The target is a serine/threonine protein phosphatase from Alphaproteobacteria, and the binder is a 72-residue minibinder.

Target sequence: MLNAKAPEGIRIYAVGDIHGRADLLDRLAQRIGADLAASPVKEAMTVFVGDYVDRGVDSRGVLERLARAEFPTRIVALRGNHEEAMLRFLDDATALPQWVMFGGLMTLVSYGVDPGAQMRRGGAQAVQAAFLAHFPESHRRFLEATAYCAEYGDYFFCHAGVRPHVPLEQQDPGDLMWIRYEFLEYKGDFGKVVVHGHTPHTKAENLANRINVDTHAFRSGVLTAVALEGEERRFIDTAH

Starting binder sequence: DIMRFLVERFMDFLDNIDFDDEDAIKYIREFIDKLKKYIKDNGLENEDLDDLFEFFLEMVEEMYKERRRYFR

Here is the predicted structure of the unmutated complex.
Amino acid sequence: MLNAKAPEGIRIYAVGDIHGRADLLDRLAQRIGADLAASPVKEAMTVFVGDYVDRGVDSRGVLERLARAEFPTRIVALRGNHEEAMLRFLDDATALPQWVMFGGLMTLVSYGVDPGAQMRRGGAQAVQAAFLAHFPESHRRFLEATAYCAEYGDYFFCHAGVRPHVPLEQQDPGDLMWIRYEFLEYKGDFGKVVVHGHTPHTKAENLANRINVDTHAFRSGVLTAVALEGEERRFIDTAH
Amino acid sequence: DIMRFLVERFMDFLDNIDFDDEDAIKYIREFIDKLKKYIKDNGLENEDLDDLFEFFLEMVEEMYKERRRYFR
Repeated sequence: MLNAKAPEGIRIYAVGDIHGRADLLDRLAQRIGADLAASPVKEAMTVFVGDYVDRGVDSRGVLERLARAEFPTRIVALRGNHEEAMLRFLDDATALPQWVMFGGLMTLVSYGVDPGAQMRRGGAQAVQAAFLAHFPESHRRFLEATAYCAEYGDYFFCHAGVRPHVPLEQQDPGDLMWIRYEFLEYKGDFGKVVVHGHTPHTKAENLANRINVDTHAFRSGVLTAVALEGEERRFIDTAH
Repeated sequence: DIMRFLVERFMDFLDNIDFDDEDAIKYIREFIDKLKKYIKDNGLENEDLDDLFEFFLEMVEEMYKERRRYFR
């Protein structure tokens, strides 16, 4: 959809996977603030596409900023597969190994949990109990309030992508959080331009049917947003 | 601080492991042994780190079982 439009009078920023890089979130917030000052707009908002936690060093810090809405615009937070895994572990201690595979050990440590000591003391249930003891209610409310998708104008926002040949209003939450190559390799029209993360690239992708804002921030040091206004698409990042 | 460092090194290593490789567990044990050696060579040994290393191995073995059951 080459002529996709944001809603009249609104600039929408969409931010890629943060993965515990609170430092990059702060830097991007400053750059979005500067962008708003240099090019004022009647209304602005920011969509975070998910994957706030795991891998990077400061997942607690990322969630604290987002839960307090410490950002130059109002925010909409979507659910990534890492948030779903974390929520599952909060409810079911046996989910610990899967969450560790996704980098959840760094999240536990960021909240002050000693996973080795807790595992020895009482297994996965002790790790879960220690995490719950350090996990603020405001952070839990933020995670539980995340949506699987959002729509604004001609843009559809989700963490991972959409399943081709399925209407956007009928997309499965599992696909919205996990899909990769079926979505990425599809060249057809989805009815809206899909703005997503989940599958990292060294540079953001700007295609006719989708925009990928995941620039592998936790390793690259480059956290990326796209600014959508009218028919314009432009990228802001933490490089330079 | 040392715990955060070890967790970071372990997670970085896991990102490069092919869990479909039948030798994946062997490579992970070898890496854990390298971390243990680093701790010993720098005089940083303590019981909490031993618990962390056992935790690393236990979780990886469980992840390997879960991957074979649920992902392939």

Every structure and every binding outcome described here comes from computer models; none of it has been measured in a laboratory.

Round 1 takes the starting design as its reference and makes one mutation, Arg67Phe, on helix 3 of the binder. It is predicted to be tolerated, with binding about the same as before. Arg67 has only a slight contact with the target's Met101, so little is lost when its charge gives way to an aromatic ring. The model does not place the variant confidently enough to show what Phe67 touches. With no gain, the starting design remains the reference.

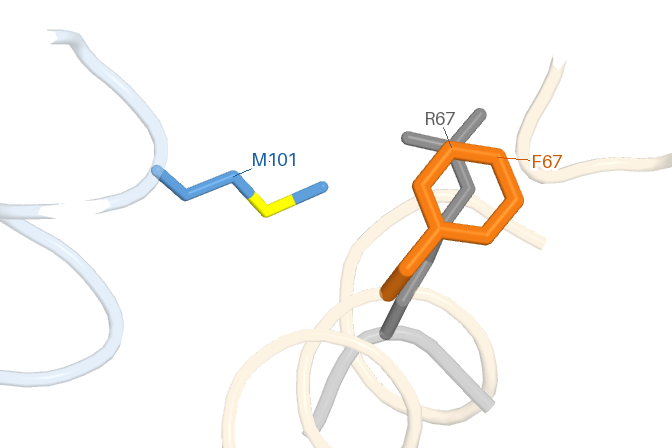
Binder mutation Arg67Phe near the target's Met101, with the old side chain in gray, the new one in orange and the target residue in blue. Throughout, dashed lines are the polar contacts of just the one model drawn; only those that persist from model to model count as bonds in the text.

Round 2 mutates Phe55Ser, also on helix 3. The change is predicted to be damaging. In the reference, Phe55 lies against the target's Leu96, Leu105, Pro115, Gly116 and Met119, a mostly nonpolar surface. Serine is small and polar, so it probably cannot fill the space or replace the greasy contact, though the variant's own pose is too uncertain to confirm this. The reference is unchanged.

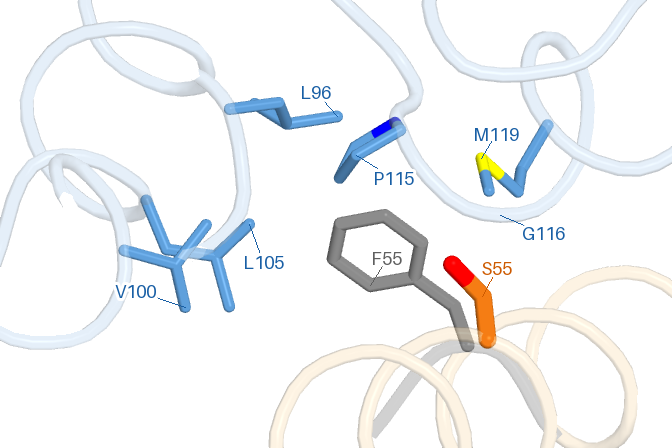
Binder mutation Phe55Ser, laid onto the reference's pose, beside the target's Leu96, Leu105, Pro115 and Met119.

Round 3 mutates Leu52Thr, on the same helix. The variant is predicted to bind worse than the reference. Leu52 sits at the edge of the contact, lightly touching the target's Pro115 and Gly116. Threonine is smaller and more polar, which may suit that spot less well, but so light a contact leaves the explanation tentative, and the new pose is unreliable. The starting design stays in place.

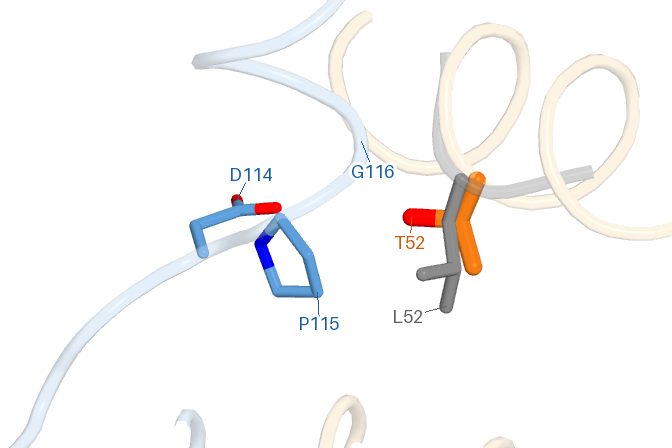
Binder mutation Leu52Thr near the target's Asp114, Pro115 and Gly116.

Round 4 mutates Asp51Trp. This is predicted to be damaging. Asp51, on helix 3, forms a salt bridge with the target's Arg120 and also rests against Gly116. Tryptophan is large and uncharged, so it cannot pair with the arginine's positive charge; that loss is the likeliest reason for the decline. No trustworthy contacts can be read for Trp51, and the mutation is not kept.

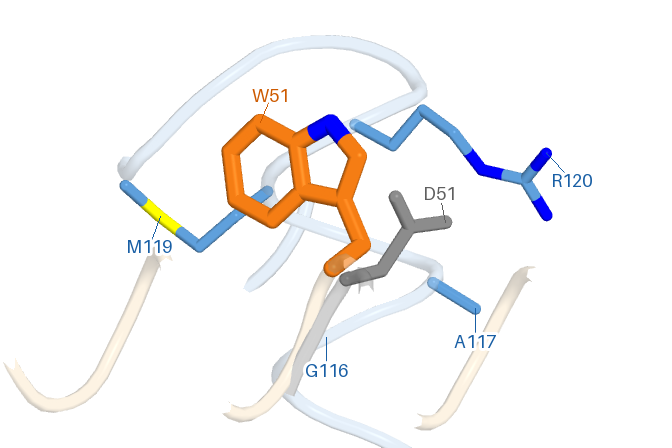
Binder mutation Asp51Trp beside the target's Gly116, Met119 and Arg120.

Round 5 combines Phe56Trp + Arg67Ser, both on helix 3. Together they are predicted to bind worse. Phe56 packs against the target's Leu105, while Arg67 only grazes Met101. A bulkier ring at position 56 may fit poorly beside Leu105, but the two mutations were not separated, so neither can be blamed with certainty. The model gives no dependable view of the new contacts. The reference does not move.

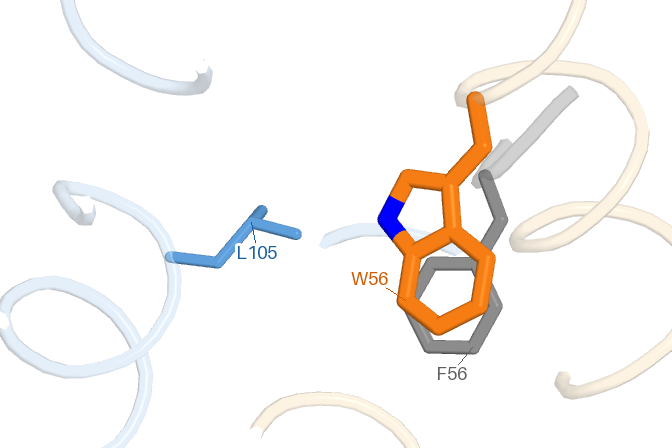
Binder mutation Phe56Trp beside the target's Leu105.

Round 6 pairs Arg4Val, on helix 1, with Phe55Val, on helix 3. The double mutant is predicted to bind worse than the reference. Arg4 uses its side chain to hydrogen-bond to the backbone of the target's Val57 and also packs on Val109; valine cannot make that hydrogen bond. At position 55, valine is nonpolar but much smaller than phenylalanine. Either loss could matter, and the pair cannot tell us which does. Neither mutation is carried forward.

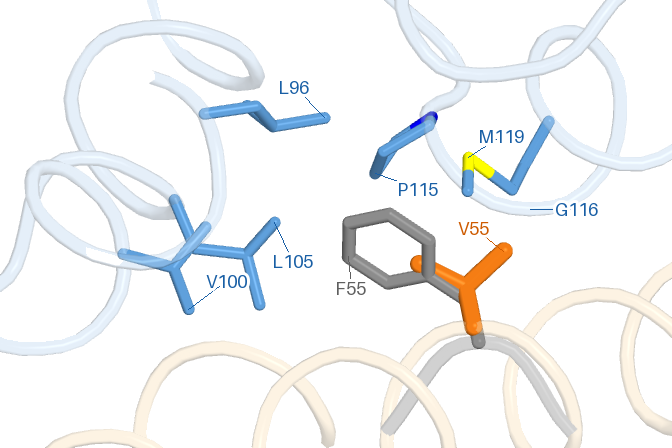
Binder mutation Phe55Val, laid onto the reference's pose, beside the target's Leu96, Leu105, Pro115 and Met119.

Round 7 mutates Asp51Val. It is predicted to be damaging. As with tryptophan at this position, valine has no charge to offer the target's Arg120, so the salt bridge should disappear. Since a large and a small uncharged side chain both do worse here, the missing negative charge is a more economical explanation than size alone. The variant's pose remains unclear, and Asp51 stays.

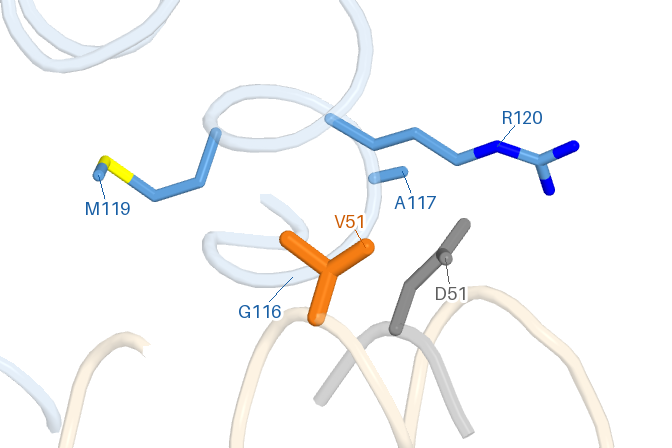
Binder mutation Asp51Val beside the target's Gly116, Met119 and Arg120.

Round 8 mutates Phe55Gln. The variant is predicted to bind worse. Glutamine is longer than serine, but it still brings a polar group to the nonpolar surface formed by the target's Leu96, Leu105, Pro115 and Met119. That mismatch is a reasonable inference, although no settled arrangement of Gln55 is available to check. The reference keeps its phenylalanine.

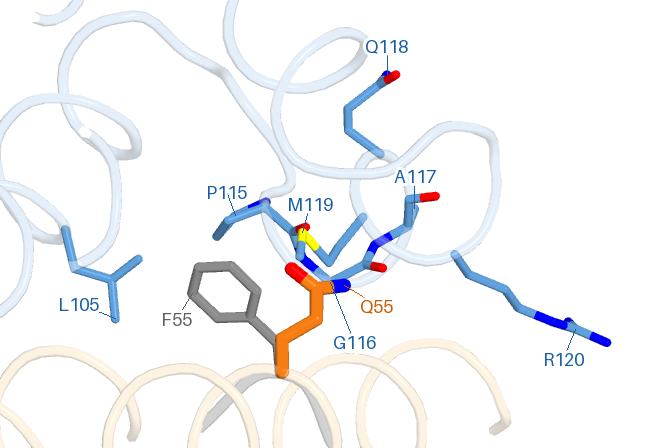
Binder mutation Phe55Gln, laid onto the reference's pose, near the target's Leu105, Pro115, Met119 and Arg120.

Round 9 joins Phe55Leu + Arg67Tyr. This combination is predicted to be damaging. Leucine keeps position 55 nonpolar but gives up the aromatic ring, which may weaken its fit against the target's Leu105 and Met119. Tyrosine at position 67 changes a residue with only a marginal contact, yet its contribution cannot be excluded. The modelled complex is too uncertain to settle the matter, and both mutations are dropped.

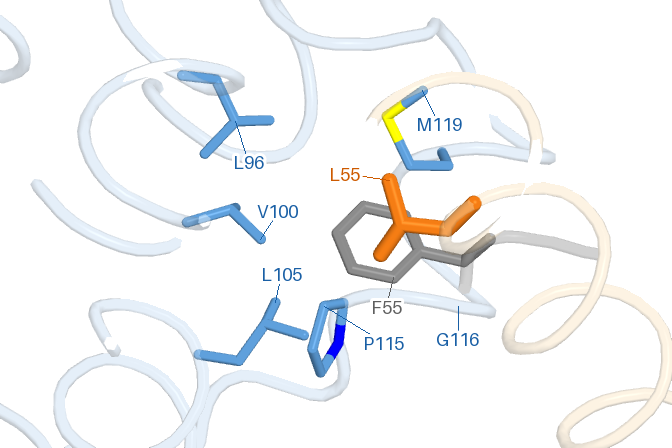
Binder mutation Phe55Leu beside the target's Leu96, Leu105, Pro115 and Met119.

Round 10 joins Asp51Thr + Arg67Asn. The pair is predicted to bind worse than the reference. Threonine is polar but uncharged, so it cannot keep the salt bridge to the target's Arg120. That agrees with the tryptophan and valine results, though Arg67Asn came along and may have played a part. Again, the new contacts cannot be read with confidence. The starting design is still the reference.

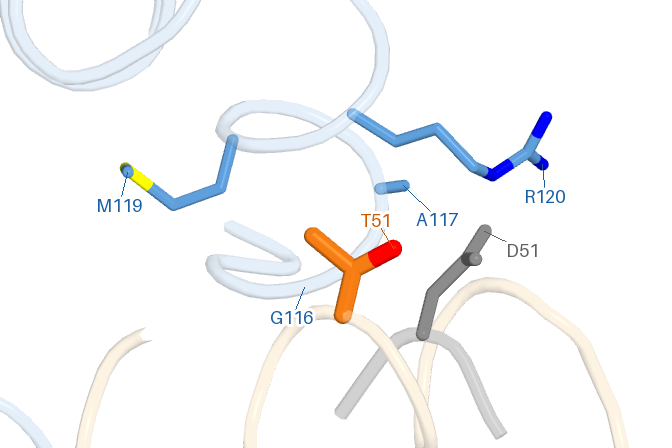
Binder mutation Asp51Thr beside the target's Gly116, Met119 and Arg120.

Round 11 mutates Asp15Gln, on helix 1. It is predicted to be damaging. Asp15 and its neighbor Asp12 both form salt bridges with the target's Arg219. Glutamine is polar but neutral, so Asp12 would be left to balance that arginine alone, which plausibly accounts for the drop. The pose of the variant is not reliable enough to show more. Asp15 is retained.

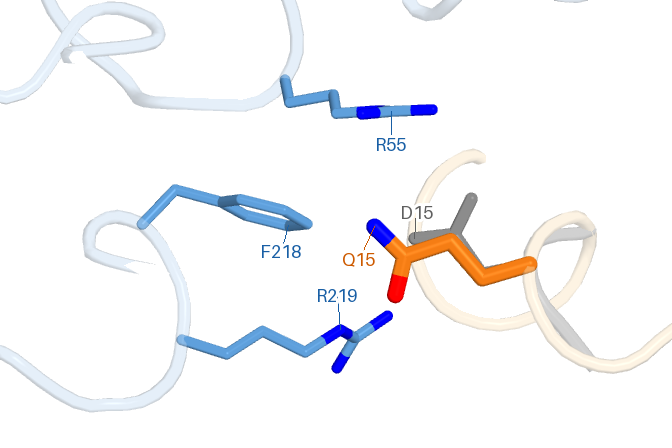
Binder mutation Asp15Gln, laid onto the reference's pose, near the target's Arg55, Phe218 and Arg219.

Round 12 mutates Phe55Ala. The variant is predicted to bind worse. Alanine is nonpolar, so polarity cannot be the objection here; it is simply too small to cover the target's Leu96, Leu105, Pro115 and Met119 as the phenylalanine does. This remains an inference, because the model does not settle on a clear pose. The reference stands.

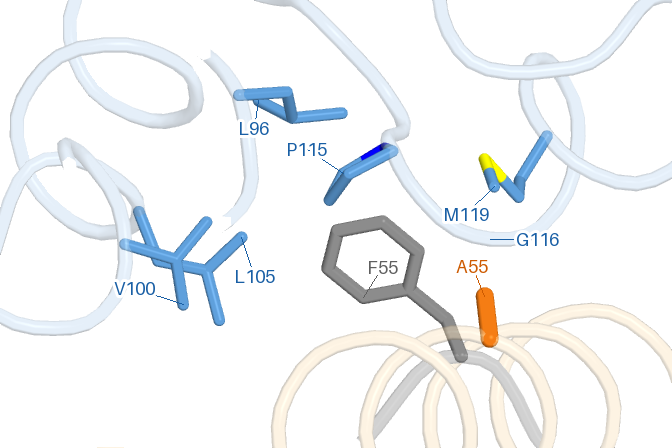
Binder mutation Phe55Ala, laid onto the reference's pose, beside the target's Leu96, Leu105, Pro115 and Met119.

Round 13 combines Arg4Val, on helix 1, with Glu66Arg, on helix 3. Together they are predicted to be advantageous. Val4 gives up the hydrogen bond to Val57 and instead packs on the target's Met106. Glu66 had no steady contact, whereas Arg66 hydrogen-bonds through its side chain to the backbone of the target's Thr94. That new bond may help, but the mutations were not tested apart, so the credit is shared. The double mutant becomes the new reference.

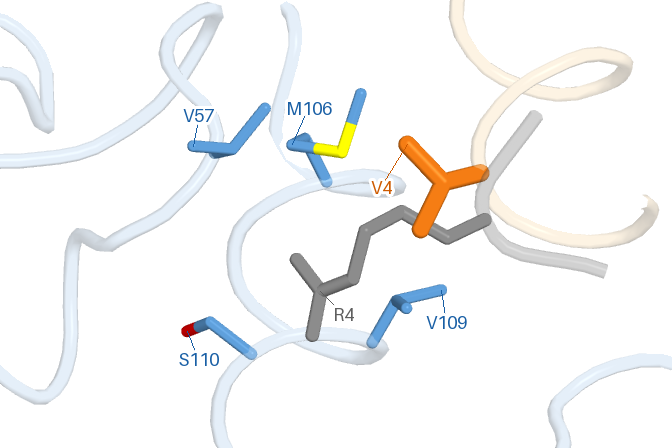
Binder mutation Arg4Val near the target's Val57, Met106 and Val109.

Round 14 adds Met11Gln, on helix 1, to that reference. It is predicted to bind far better. Met11 packs on the target's Arg55 and Gly103. Gln11 still packs on Arg55, and its side chain now hydrogen-bonds to the backbone of Gly103. A polar side chain that can satisfy exposed backbone probably suits this spot better than a greasy one. Gln11 is carried forward in the new reference.

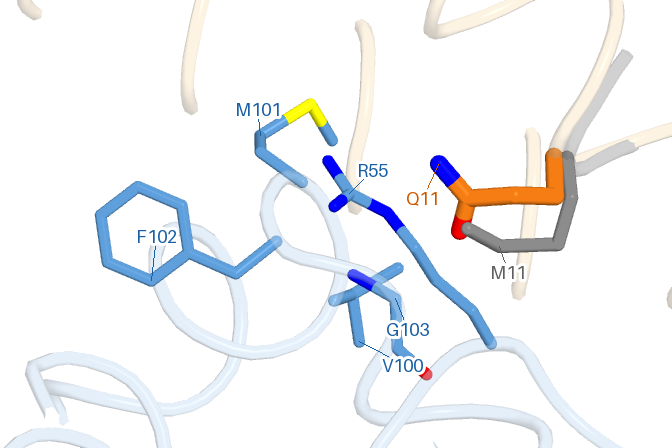
Binder mutation Met11Gln near the target's Arg55, Phe102 and Gly103.

Round 15 mutates Ile39Ala, on helix 2. The change is predicted to be advantageous. Position 39 has no steady contact with the target before or after. Elsewhere, the hydrogen bond from Gln11 shifts from the backbone of Gly103 to that of Arg55, and Met63 trades Gln98 for Val100. These small rearrangements do not clearly explain the gain. Ala39 nevertheless joins the reference.

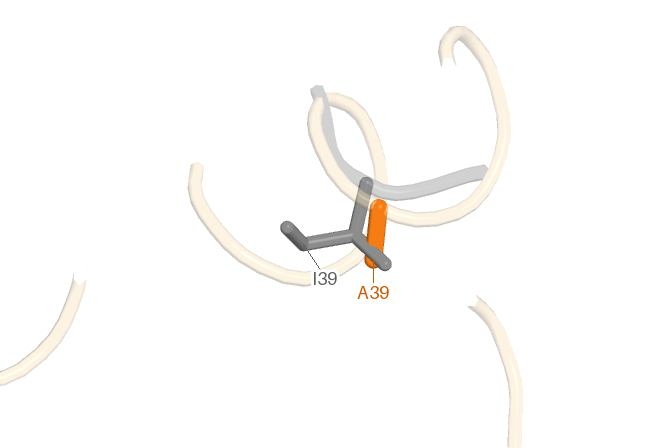
Binder mutation Ile39Ala on helix 2, with no target residue close enough to be drawn.

Round 16 pairs Gln11Leu with Tyr70Arg, on helix 3. The double mutant is predicted to bind far worse. Leucine cannot make the side-chain hydrogen bond that Gln11 forms with the backbone of the target's Arg55, a likely part of the loss. Tyr70 has only a faint contact with Gln98, but its mutation may also contribute. The variant's pose is uncertain, and the reference is unchanged.

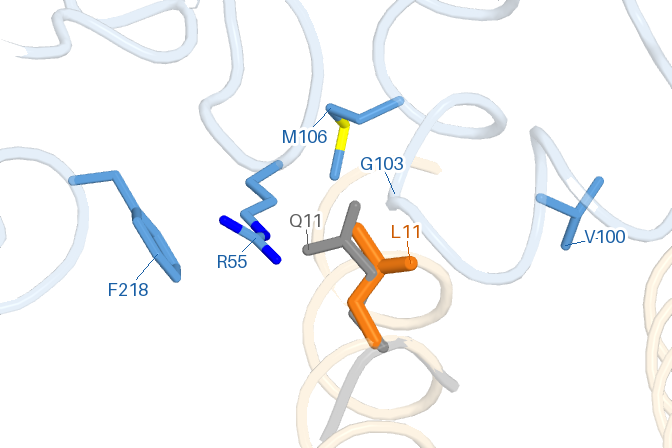
Binder mutation Gln11Leu near the target's Arg55, Gly103 and Met106.

Round 17 combines Tyr64Phe, on helix 3, with Arg72Ala, in the loop at the chain's end. This pair is predicted to be severely damaging. Neither original residue steadily contacts the target, and Ala72 only skims Phe102. Several helix 1 contacts do vanish: Met3 with Val109, Val4 with Met106 and Phe10 with Leu105. Why these two mutations would cause that is not evident from the contacts. Both are discarded.

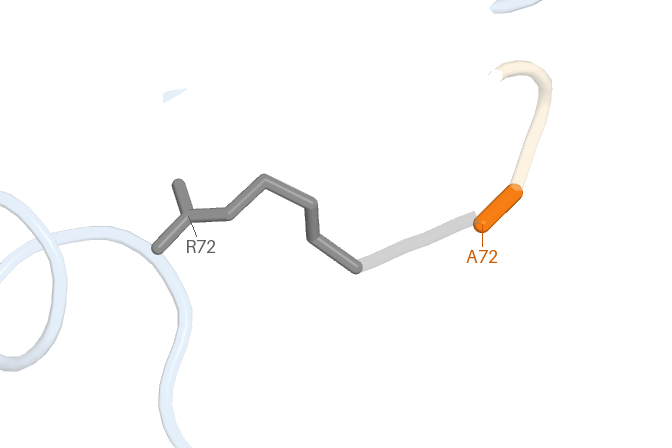
Binder mutation Arg72Ala, with the old binder laid onto the new pose and no target residue close enough to be drawn.

Round 18 mutates Leu14Phe, on helix 1. It is predicted to bind far worse. Leu14 packs on the target's Val100 and Met101; Phe14 keeps only Met101. The contact between Phe10 and Leu105 is lost as well, along with the salt bridge from Asp15 to Arg219. The larger aromatic ring may not fit where leucine does. Leu14 therefore stays.

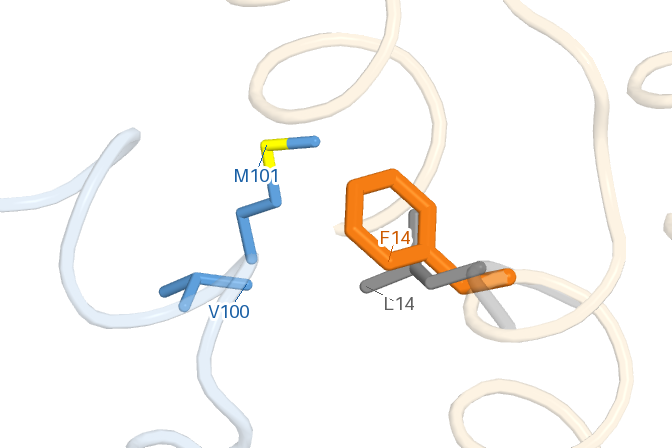
Binder mutation Leu14Phe beside the target's Val100 and Met101.

The overall best is thus the design from round 15, which carries Arg4Val, Glu66Arg, Met11Gln and Ile39Ala and is predicted to bind far better than the starting design.

Final binder sequence: DIMVFLVERFQDFLDNIDFDDEDAIKYIREFIDKLKKYAKDNGLENEDLDDLFEFFLEMVEEMYKRRRRYFR

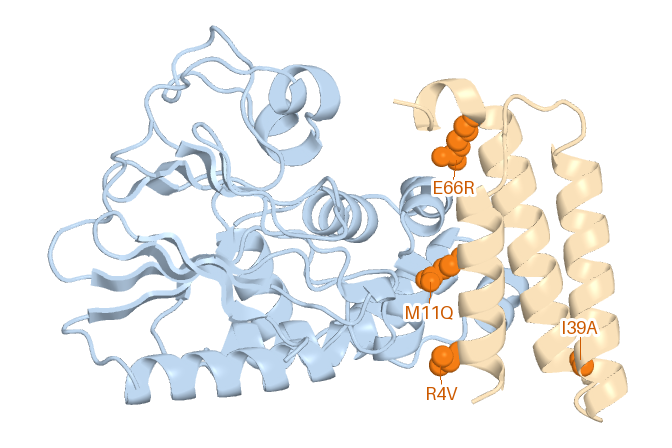
The whole final complex, with the target in pale blue, the binder in pale orange and the side chains that differ from the start as orange spheres.

Taken together, the predictions favor a binder that sets two helices against this target, with a nonpolar core and charges at chosen points. Position 55 calls for a large aromatic side chain against Leu96, Val100, Leu105, Pro115 and Met119: serine, glutamine and alanine each do worse alone, and valine and leucine do worse in company. Position 51 calls for a negative charge facing Arg120, since tryptophan and valine both fail to replace aspartate. Position 15 likewise favors aspartate over neutral glutamine, facing Arg219 beside Asp12.

Position 11 favors glutamine, which can hydrogen-bond to the target's backbone near Arg55 and Gly103; methionine is predicted to be weaker, and leucine fares badly alongside a second mutation. Position 14 prefers leucine to phenylalanine, and position 52 prefers leucine to threonine. Arginine at 66 looks useful for reaching the backbone of Thr94, but it was tested only with Arg4Val, and that valine also appears in a losing pair. Position 67 accepts phenylalanine without gain.

What to avoid, then, is polar or undersized side chains at position 55, loss of the acidic groups facing Arg120 and Arg219, and extra bulk at position 14. Positions away from the interface deserve care too: Ile39Ala is predicted to help and the Tyr64Phe + Arg72Ala pair to hurt, and the contacts explain neither well.